Designing a minibinder against the UPF0102 protein ADN00_15205

The target is ADN00_15205, a UPF0102 family protein from Chloroflexota, and the sequence used here may be one domain of it. Its binding site consists of a helical face, mixing charged, polar and hydrophobic side chains, together with nearby strand and loop residues.

Target sequence: MKRTKQQTGRIGEQLAADFLTRQGFEIAGRNVRTSSGEIDLLARRGDLLVFVEVKTRTSTRFGFPEEAITPKKMARMMACAEEYLQNHAECDQEWRLDVISILAENSRNDPQIEWFENVFS

The starting design, a helical minibinder of 67 residues: RSAVYYMGKIIAGLINGADEKDILELLKELVKEHDQEEIDEQFEAAEDILSEKNMEKLKKLYEKVKQ

Structure prediction before any mutation:
């Protein structure tokens, strides 16, 4: 029961990783832990480092609101990214925050992948 | 590789129209490296994600791997 929900989320993360790879990114990290939280995916293309939050929603699930990333979640993503950069990156590292949504809301259609680049402003 | 890794690659392939041969190879690796309980868990999760059409295709390809 809880395991199936976790497996669905894990599959969603793998789908996002595969999607980014097809866009020319290298996956530099998965489920990277920081004191501020966890980074779902860390991707790199050239000099650009991208911190990725993956959201997965299925048609059989109750209770997941369809919402934009909340300010609180955004702040956590930023804190995670800043902590990671302090510990791993060189000065002047180009970076951004992205969200990838895996939307499997209708069993008649395959999931839709939506990529929201640079969600921090 | 984990069972989730293989199933994720399989699902991505199905969605993106990968060659049937590539999907079969991933399924063969899944079966070779993981027990039936793990495989069943992945198929259950895949059913939550894939369209009915692609889920049916996945099941048919799986039967080919089992013979």
């Amino acid at each position: 029961m809880k395991r199936t929900k976790q497996q669905t989320g894990r599959i969603g993360e793998q789908l996002a990783a595969d999607f980014l790879t097809r866009q020319g990114f290298e996956i530099a990290g998965r489920n990277v832990r920081t004191s501020s939280g966890e980074i779902d995916l860390l991707a790199r293309r050239g000099d650009l480092l991208v911190f990725v939050e993956v959201k997965t929603r299925t048609s059989t699930r109750f209770g997941f609101p369809e919402e934009a990333i909340t300010p609180k979640k955004m702040a956590r993503m930023m804190a995670c990214a800043e902590e990671y950069l302090q510990n791993h990156a060189e000065c002047d590292q180009e970076w951004r925050l992205d969200v990838i949504s895996i939307l499997a809301e209708n069993s008649r259609n395959d999931p839709q992948i939506e990529w929201f680049e640079n969600v921090f402003s | 590789r984990s069972a989730v890794y293989y199933m994720g690659k399989i699902i991505a392939g199905l969605i993106n129209g990968a060659d049937e041969k590539d999907i079969l190879e991933l399924l063969k690796e899944l079966v070779k490296e993981h027990d039936q309980e793990e495989i069943d868990e992945q198929f259950e999760a895949a059913e939550d994600i894939l369209s009915e059409k692609n889920m049916e295709k996945l099941k048919k390809l799986y039967e080919k791997v089992k013979q």

All structures and binding effects described here come from computation rather than measurement. Each mutant is made from the working design, meaning the best design so far, and is compared with it.

1. Problem: Ala12, in helix 1 of the binder, rests against the target's Asp18. What happens to binding when the binder carries Ala12→Ser? Solution: Predicted binding improves, and this mutant becomes the working design. Ser12 keeps the contact with Asp18 and adds a hydrogen bond to the target's Arg22, while the binder's Glu52 loses one to the target's Ser107. A small hydroxyl group probably suits this charged patch because it offers a polar partner with little extra bulk.

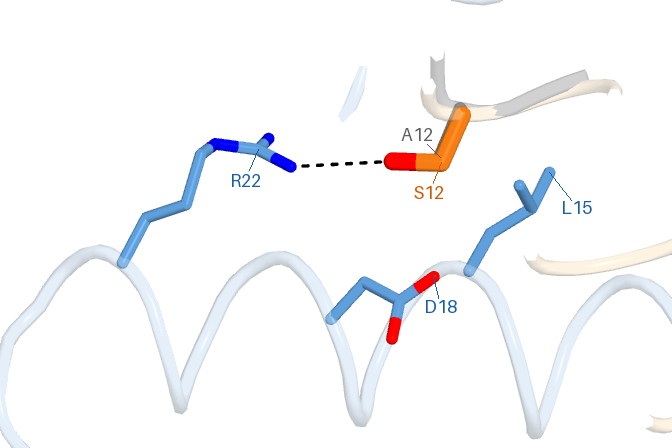
Ala12→Ser, with the old side chain in gray, the new one in orange, and the target's Leu15, Asp18 and Arg22 in blue. Throughout, dashed lines are the polar contacts of just the one model drawn; the discussion ignores those that don't recur across predictions.

2. Problem: Asn16, a turn further along the binder's helix 1, only grazes the target's Arg22. Does Asn16→Arg make this a better binder? Solution: No, it is predicted to make a far worse one. Arg16 lies against Arg22, bringing two positive charges together, and their repulsion likely outweighs any benefit from the closer contact.

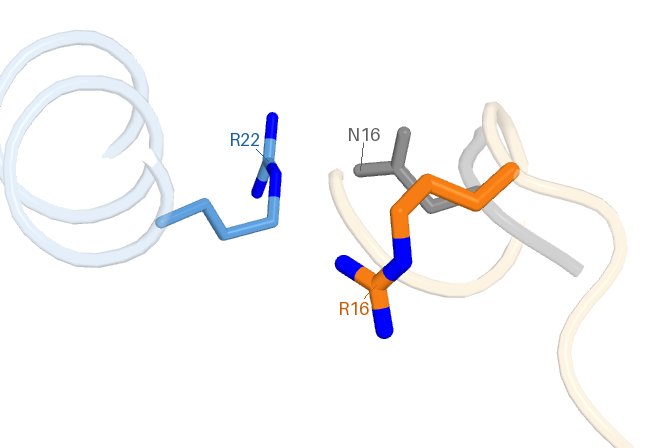
Asn16→Arg beside the target's Arg22.

3. Problem: Ile49, in the binder's helix 3, nestles among the target's Thr8, Ile11, Ala104 and Pro111. Suppose Ile49→Thr is introduced. What happens to binding? Solution: It is expected to weaken sharply. Thr49 touches only Pro111. Threonine is branched like isoleucine but smaller and more polar, so it probably leaves this largely hydrophobic patch poorly covered.

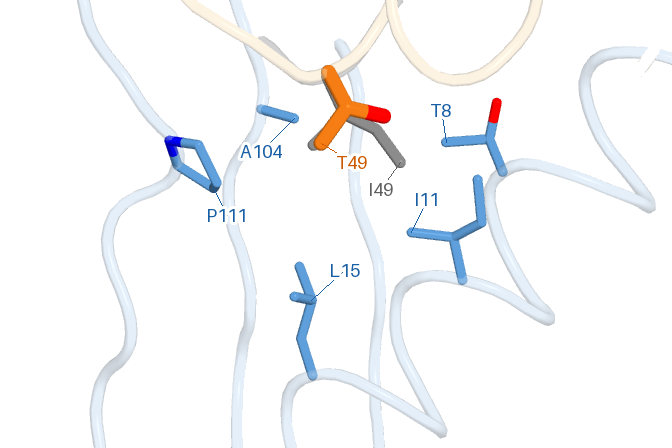
Ile49→Thr among the target's Thr8, Ile11, Leu15, Ala104 and Pro111.

4. Problem: The binder's Ile49 still sits against the target's Thr8, Ile11, Ala104 and Pro111. If your budget covers only mutants that improve binding, does Ile49→Lys qualify? Solution: It doesn't; predicted binding falls steeply. The mutant cannot be placed reliably on the target, so its contacts are unknown. A plausible cause is the cost of taking a charged amino group out of water and setting it among mostly nonpolar neighbors.

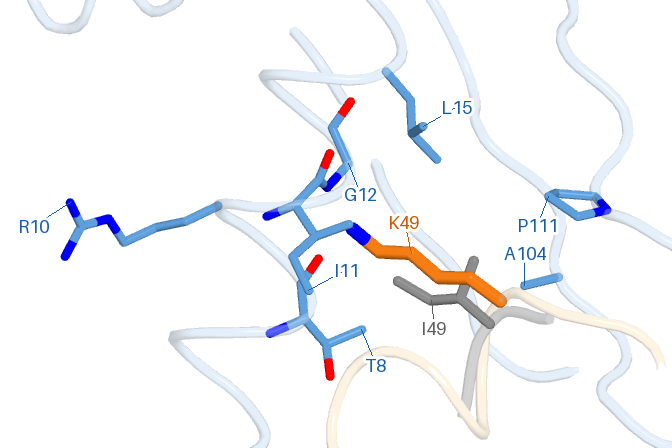
Ile49→Lys overlaid on the working design's pose, with target residues including Thr8, Arg10, Ile11, Ala104 and Pro111.

5. Problem: Consider the binder's Ile49 again, with the same neighbors on the target. Is Ile49→Leu expected to enhance or reduce affinity? Solution: It is expected to enhance it, and Leu49 joins Ser12 in the working design. Leucine holds on to the target's Thr8 and Ile11 but gives up Ala104 and Pro111, while the binder's Ala45 gains contact with Thr8. Leucine matches isoleucine in size and is also hydrophobic, but it branches further from the backbone. That shape may seat helix 3 better against the target helix, even though the side chain touches fewer residues.

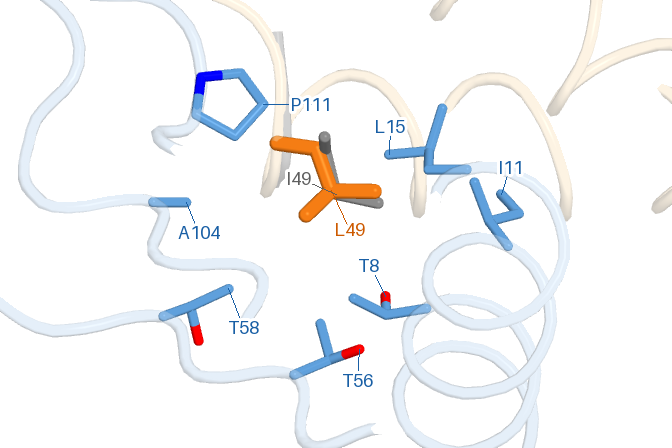
Ile49→Leu with target residues including Thr8, Ile11, Ala104 and Pro111.

6. Problem: Glu41, in the binder's helix 3, forms a salt bridge with the target's Arg3. How does binding respond to Glu41→Asp? Solution: Computed binding stays about level, so Glu41 remains. Asp41 makes the same salt bridge. The long, flexible arginine can presumably reach either acid, making the length of the binder's side chain a minor matter.

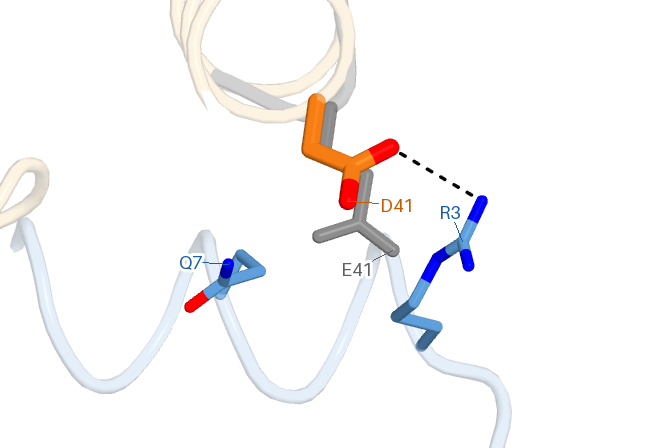
Glu41→Asp near the target's Arg3 and Gln7.

7. Problem: Glu52, in the binder's helix 4, leans on the target's Ser107, and their backbones share a hydrogen bond. Does Glu52→Val make a better binder? Solution: No, the prediction is much the same, and the substitution is not kept. Val52 preserves both interactions with Ser107, although the binder's Ala45 loses touch with the target's Thr8. A bond between backbones needs no particular side chain, which may explain the tolerance.

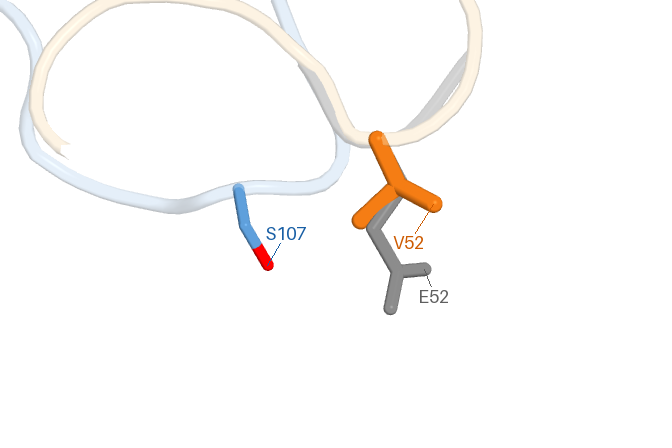
Glu52→Val beside the target's Ser107.

8. Problem: Back in helix 1, the binder's Asn16 makes only glancing contact with the target's Arg22. Suppose we introduce Asn16→Lys. What becomes of binding? Solution: It is predicted to weaken, so Asn16 stays. Lys16 puts a positive charge near Arg22. The target's Asp18 gains packing from the binder's Lys9 and a hydrogen bond from its Ser12, but these do not rescue the mutant. Since both lysine and arginine do worse than asparagine here, charge repulsion is the likely common cause.

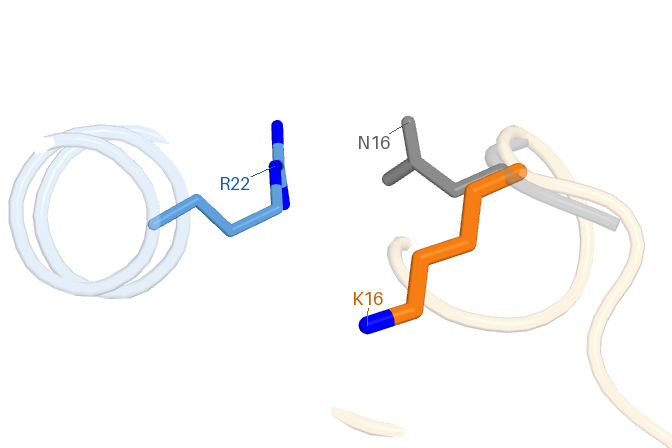
Asn16→Lys next to the target's Arg22.

9. Problem: The binder's Glu52 still touches the target's Ser107 and bonds to it backbone to backbone. With funds only for improved binders, do you order Glu52→Thr? Solution: You don't; modelled binding is essentially flat. Thr52 retains the backbone bond and trades the packing contact for a further hydrogen bond to the backbone of Ser107. Acidic, hydrophobic and neutral polar residues all fare alike here, suggesting that the main chain does the useful work.

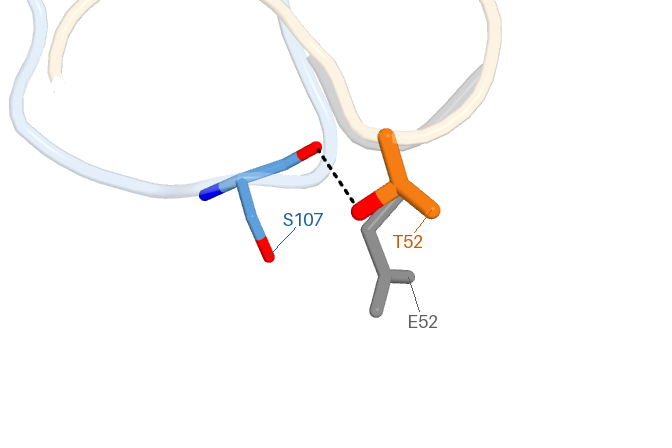
Glu52→Thr with the target's Ser107.

10. Problem: Glu44, in the binder's helix 3, makes a hydrogen bond to the target's Thr4. Should we expect Glu44→Lys to raise or lower affinity? Solution: It is expected to do neither, and the working design is unchanged. Lys44 finds no lasting contact with the target. The lost hydrogen bond seems to be worth little, perhaps because water can readily replace it.

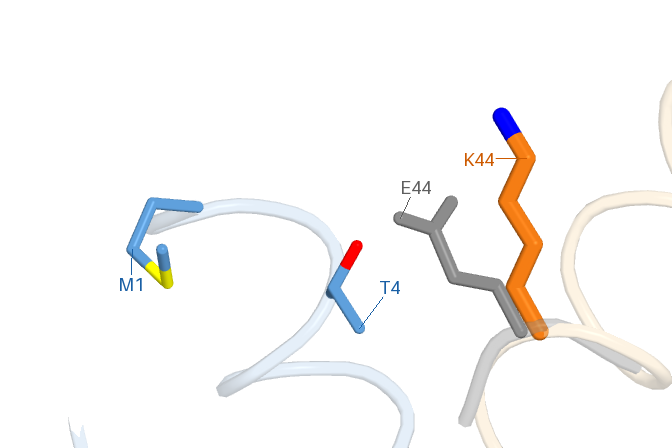
Glu44→Lys near the target's Met1 and Thr4.

11. Problem: Start again from the binder's Glu44 and its hydrogen bond to the target's Thr4. What happens to binding with Glu44→Thr? Solution: Predicted binding holds roughly steady, and Glu44 is retained. Thr44 rests against Thr4 without the hydrogen bond, and the binder's Ala45 loses its contact with the target's Thr8. Together with the lysine result, this suggests that position 44 contributes little.

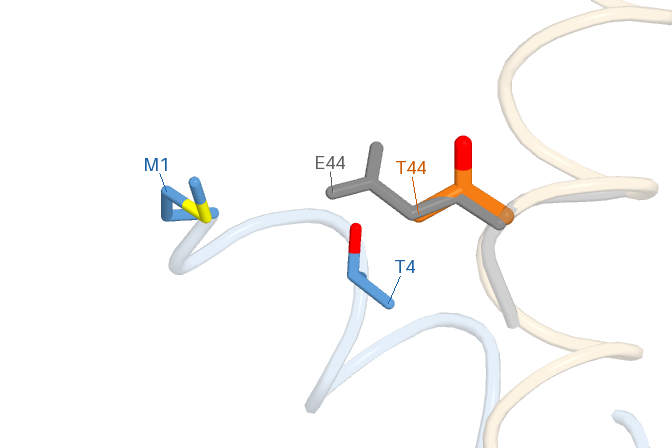
Glu44→Thr alongside the target's Met1 and Thr4.

12. Problem: Gly8, in the binder's helix 1, lies just within reach of the target's Ile11, Gln14, Leu15 and Asp18. Does Gly8→His give a better binder? Solution: No, the computed result is a much worse one. No dependable arrangement of the complex emerges, so there are no new contacts to inspect. Glycine probably lets the two helices approach closely, leaving no room for a histidine ring.

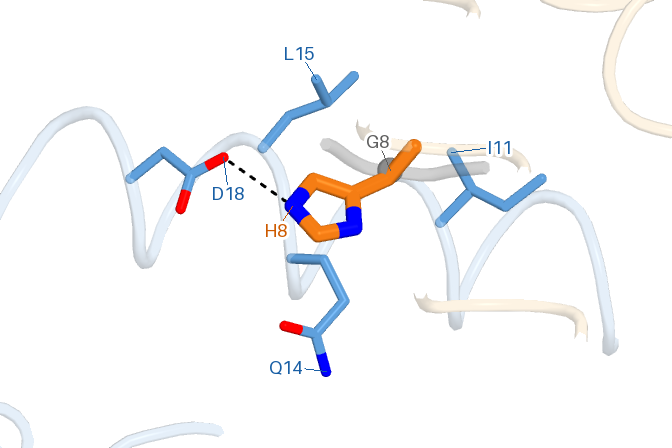
Gly8→His with the target's Ile11, Gln14, Leu15 and Asp18.

13. Problem: Ala45, in the binder's helix 3, sits against the target's Gln7 and Thr8. Suppose the binder carries Ala45→His. How does its binding change? Solution: It is predicted to weaken greatly. His45 touches the target's Thr4, Gln7 and Ile11 but not Thr8, and the binder's Glu44 loses its hydrogen bond to Thr4. That bond is dispensable in the position 44 mutants, so a likelier explanation is that the bulky ring disturbs a close fit between helices.

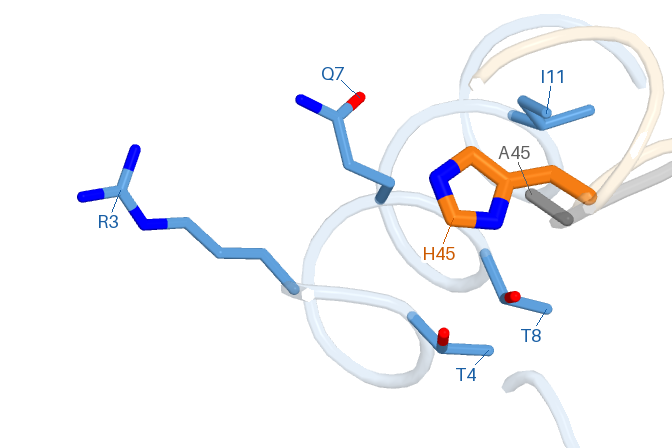
Ala45→His among the target's Arg3, Thr4, Gln7, Thr8 and Ile11.

14. Problem: Leu50, in the loop after the binder's helix 3, just brushes the target's Asp110. On a budget reserved for gains in binding, does Leu50→Glu qualify? Solution: It doesn't; predicted binding drops a long way. How this mutant sits on the target is uncertain, so contacts cannot explain the result. The new carboxylate might be repelled by Asp110, or the binder might need leucine to hold its own loop in shape.

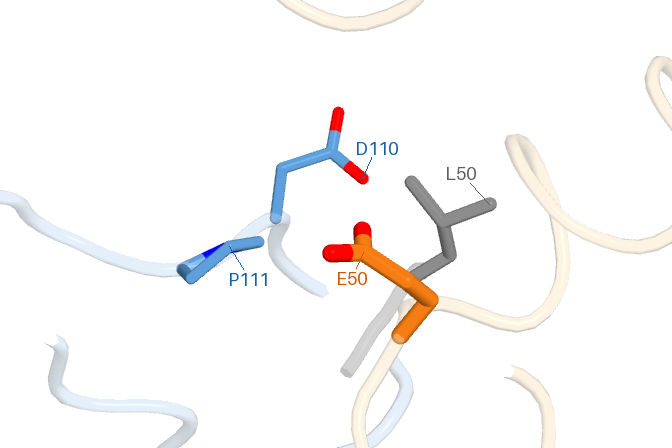
Leu50→Glu superimposed on the working design's pose, with the target's Asp110 and Pro111.

15. Problem: Val4, early in the binder's helix 1, contacts the target's Arg10 and Ile11. Is Val4→Ser expected to enhance or reduce affinity? Solution: It is expected to enhance it, and Ser4 enters the working design. Ser4 touches only Arg10, and the target's Ile11 also loses contact with the binder's own Ile11. Meanwhile, the binder's Tyr5 and Lys9 both come to rest on the target's Gln14. The smaller, polar side chain may let helix 1 settle differently, so the benefit is probably indirect.

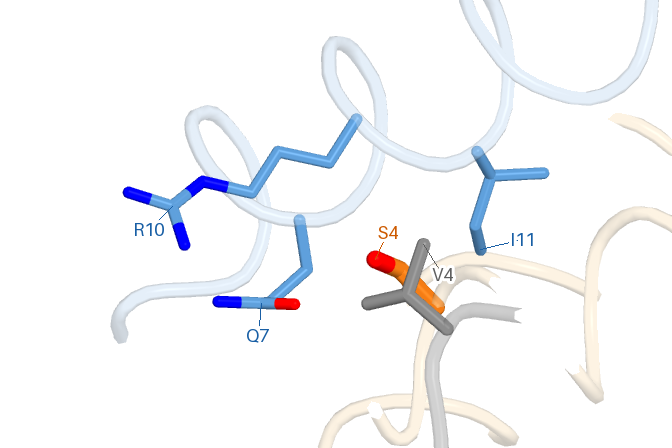
Val4→Ser near the target's Gln7, Arg10 and Ile11.

16. Problem: Arg1, in the loop at the binder's amino terminus, lies near the target's Arg30, which is also positive. What happens to binding when the binder carries Arg1→Pro? Solution: Modelled binding stays about level, so Arg1 is kept. Pro1 has no persistent contact with the target. Removing the like charge may gain little because a mobile chain end can already ease the repulsion.

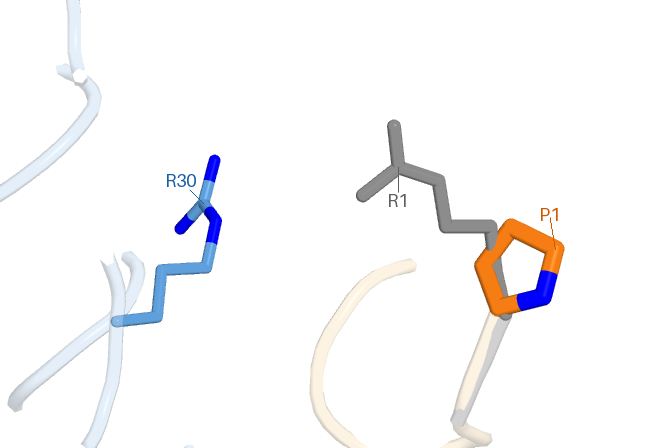
Arg1→Pro with the target's Arg30.

The best design overall carries Val4→Ser, Ala12→Ser and Ile49→Leu. It is predicted to bind far better than the starting design, and its interface is modelled with confidence.

Final sequence: RSASYYMGKIISGLINGADEKDILELLKELVKEHDQEEIDEQFEAAEDLLSEKNMEKLKKLYEKVKQ

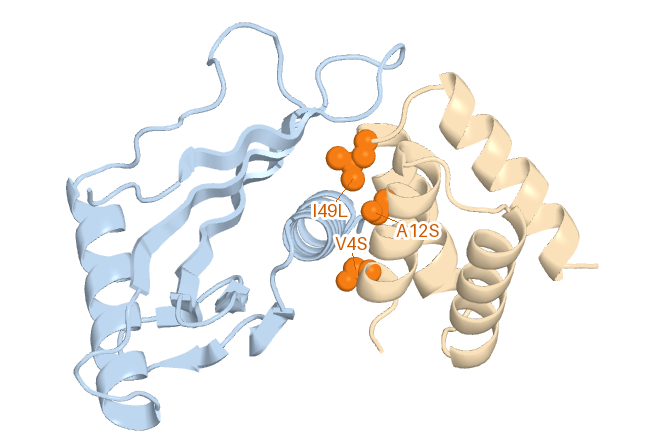
The whole final complex, with the target in pale blue, the binder in pale orange, and the side chains that differ from the start as orange spheres.

What, then, does this target want from a binder? The predictions favor a hydrophobic side chain at binder position 49, against the target's Thr8 and Ile11, with leucine ahead of isoleucine. They also favor small binder residues facing the target helix: Gly8 and Ala45 where space appears tight, Ser4 beside the target's Arg10, and Ser12 within hydrogen bonding reach of its Arg22.

Polar contacts surround this center in the model. An acid at binder position 41, either glutamate or aspartate, pairs with the target's Arg3, and position 52 holds the target's Ser107 through the backbone with every side chain tried. Binder positions 1 and 44 also tolerate change. The binder's Lys9 forms a salt bridge with the target's Asp18, and the binder's Ile15, Ser51 and Asn54 engage the target loop around Asp110, though no mutant tests their importance.

The predictions argue against threonine or lysine at binder position 49, a bulky ring at 8 or 45, glutamate in place of Leu50, and a positive charge at 16, where it faces the target's Arg22.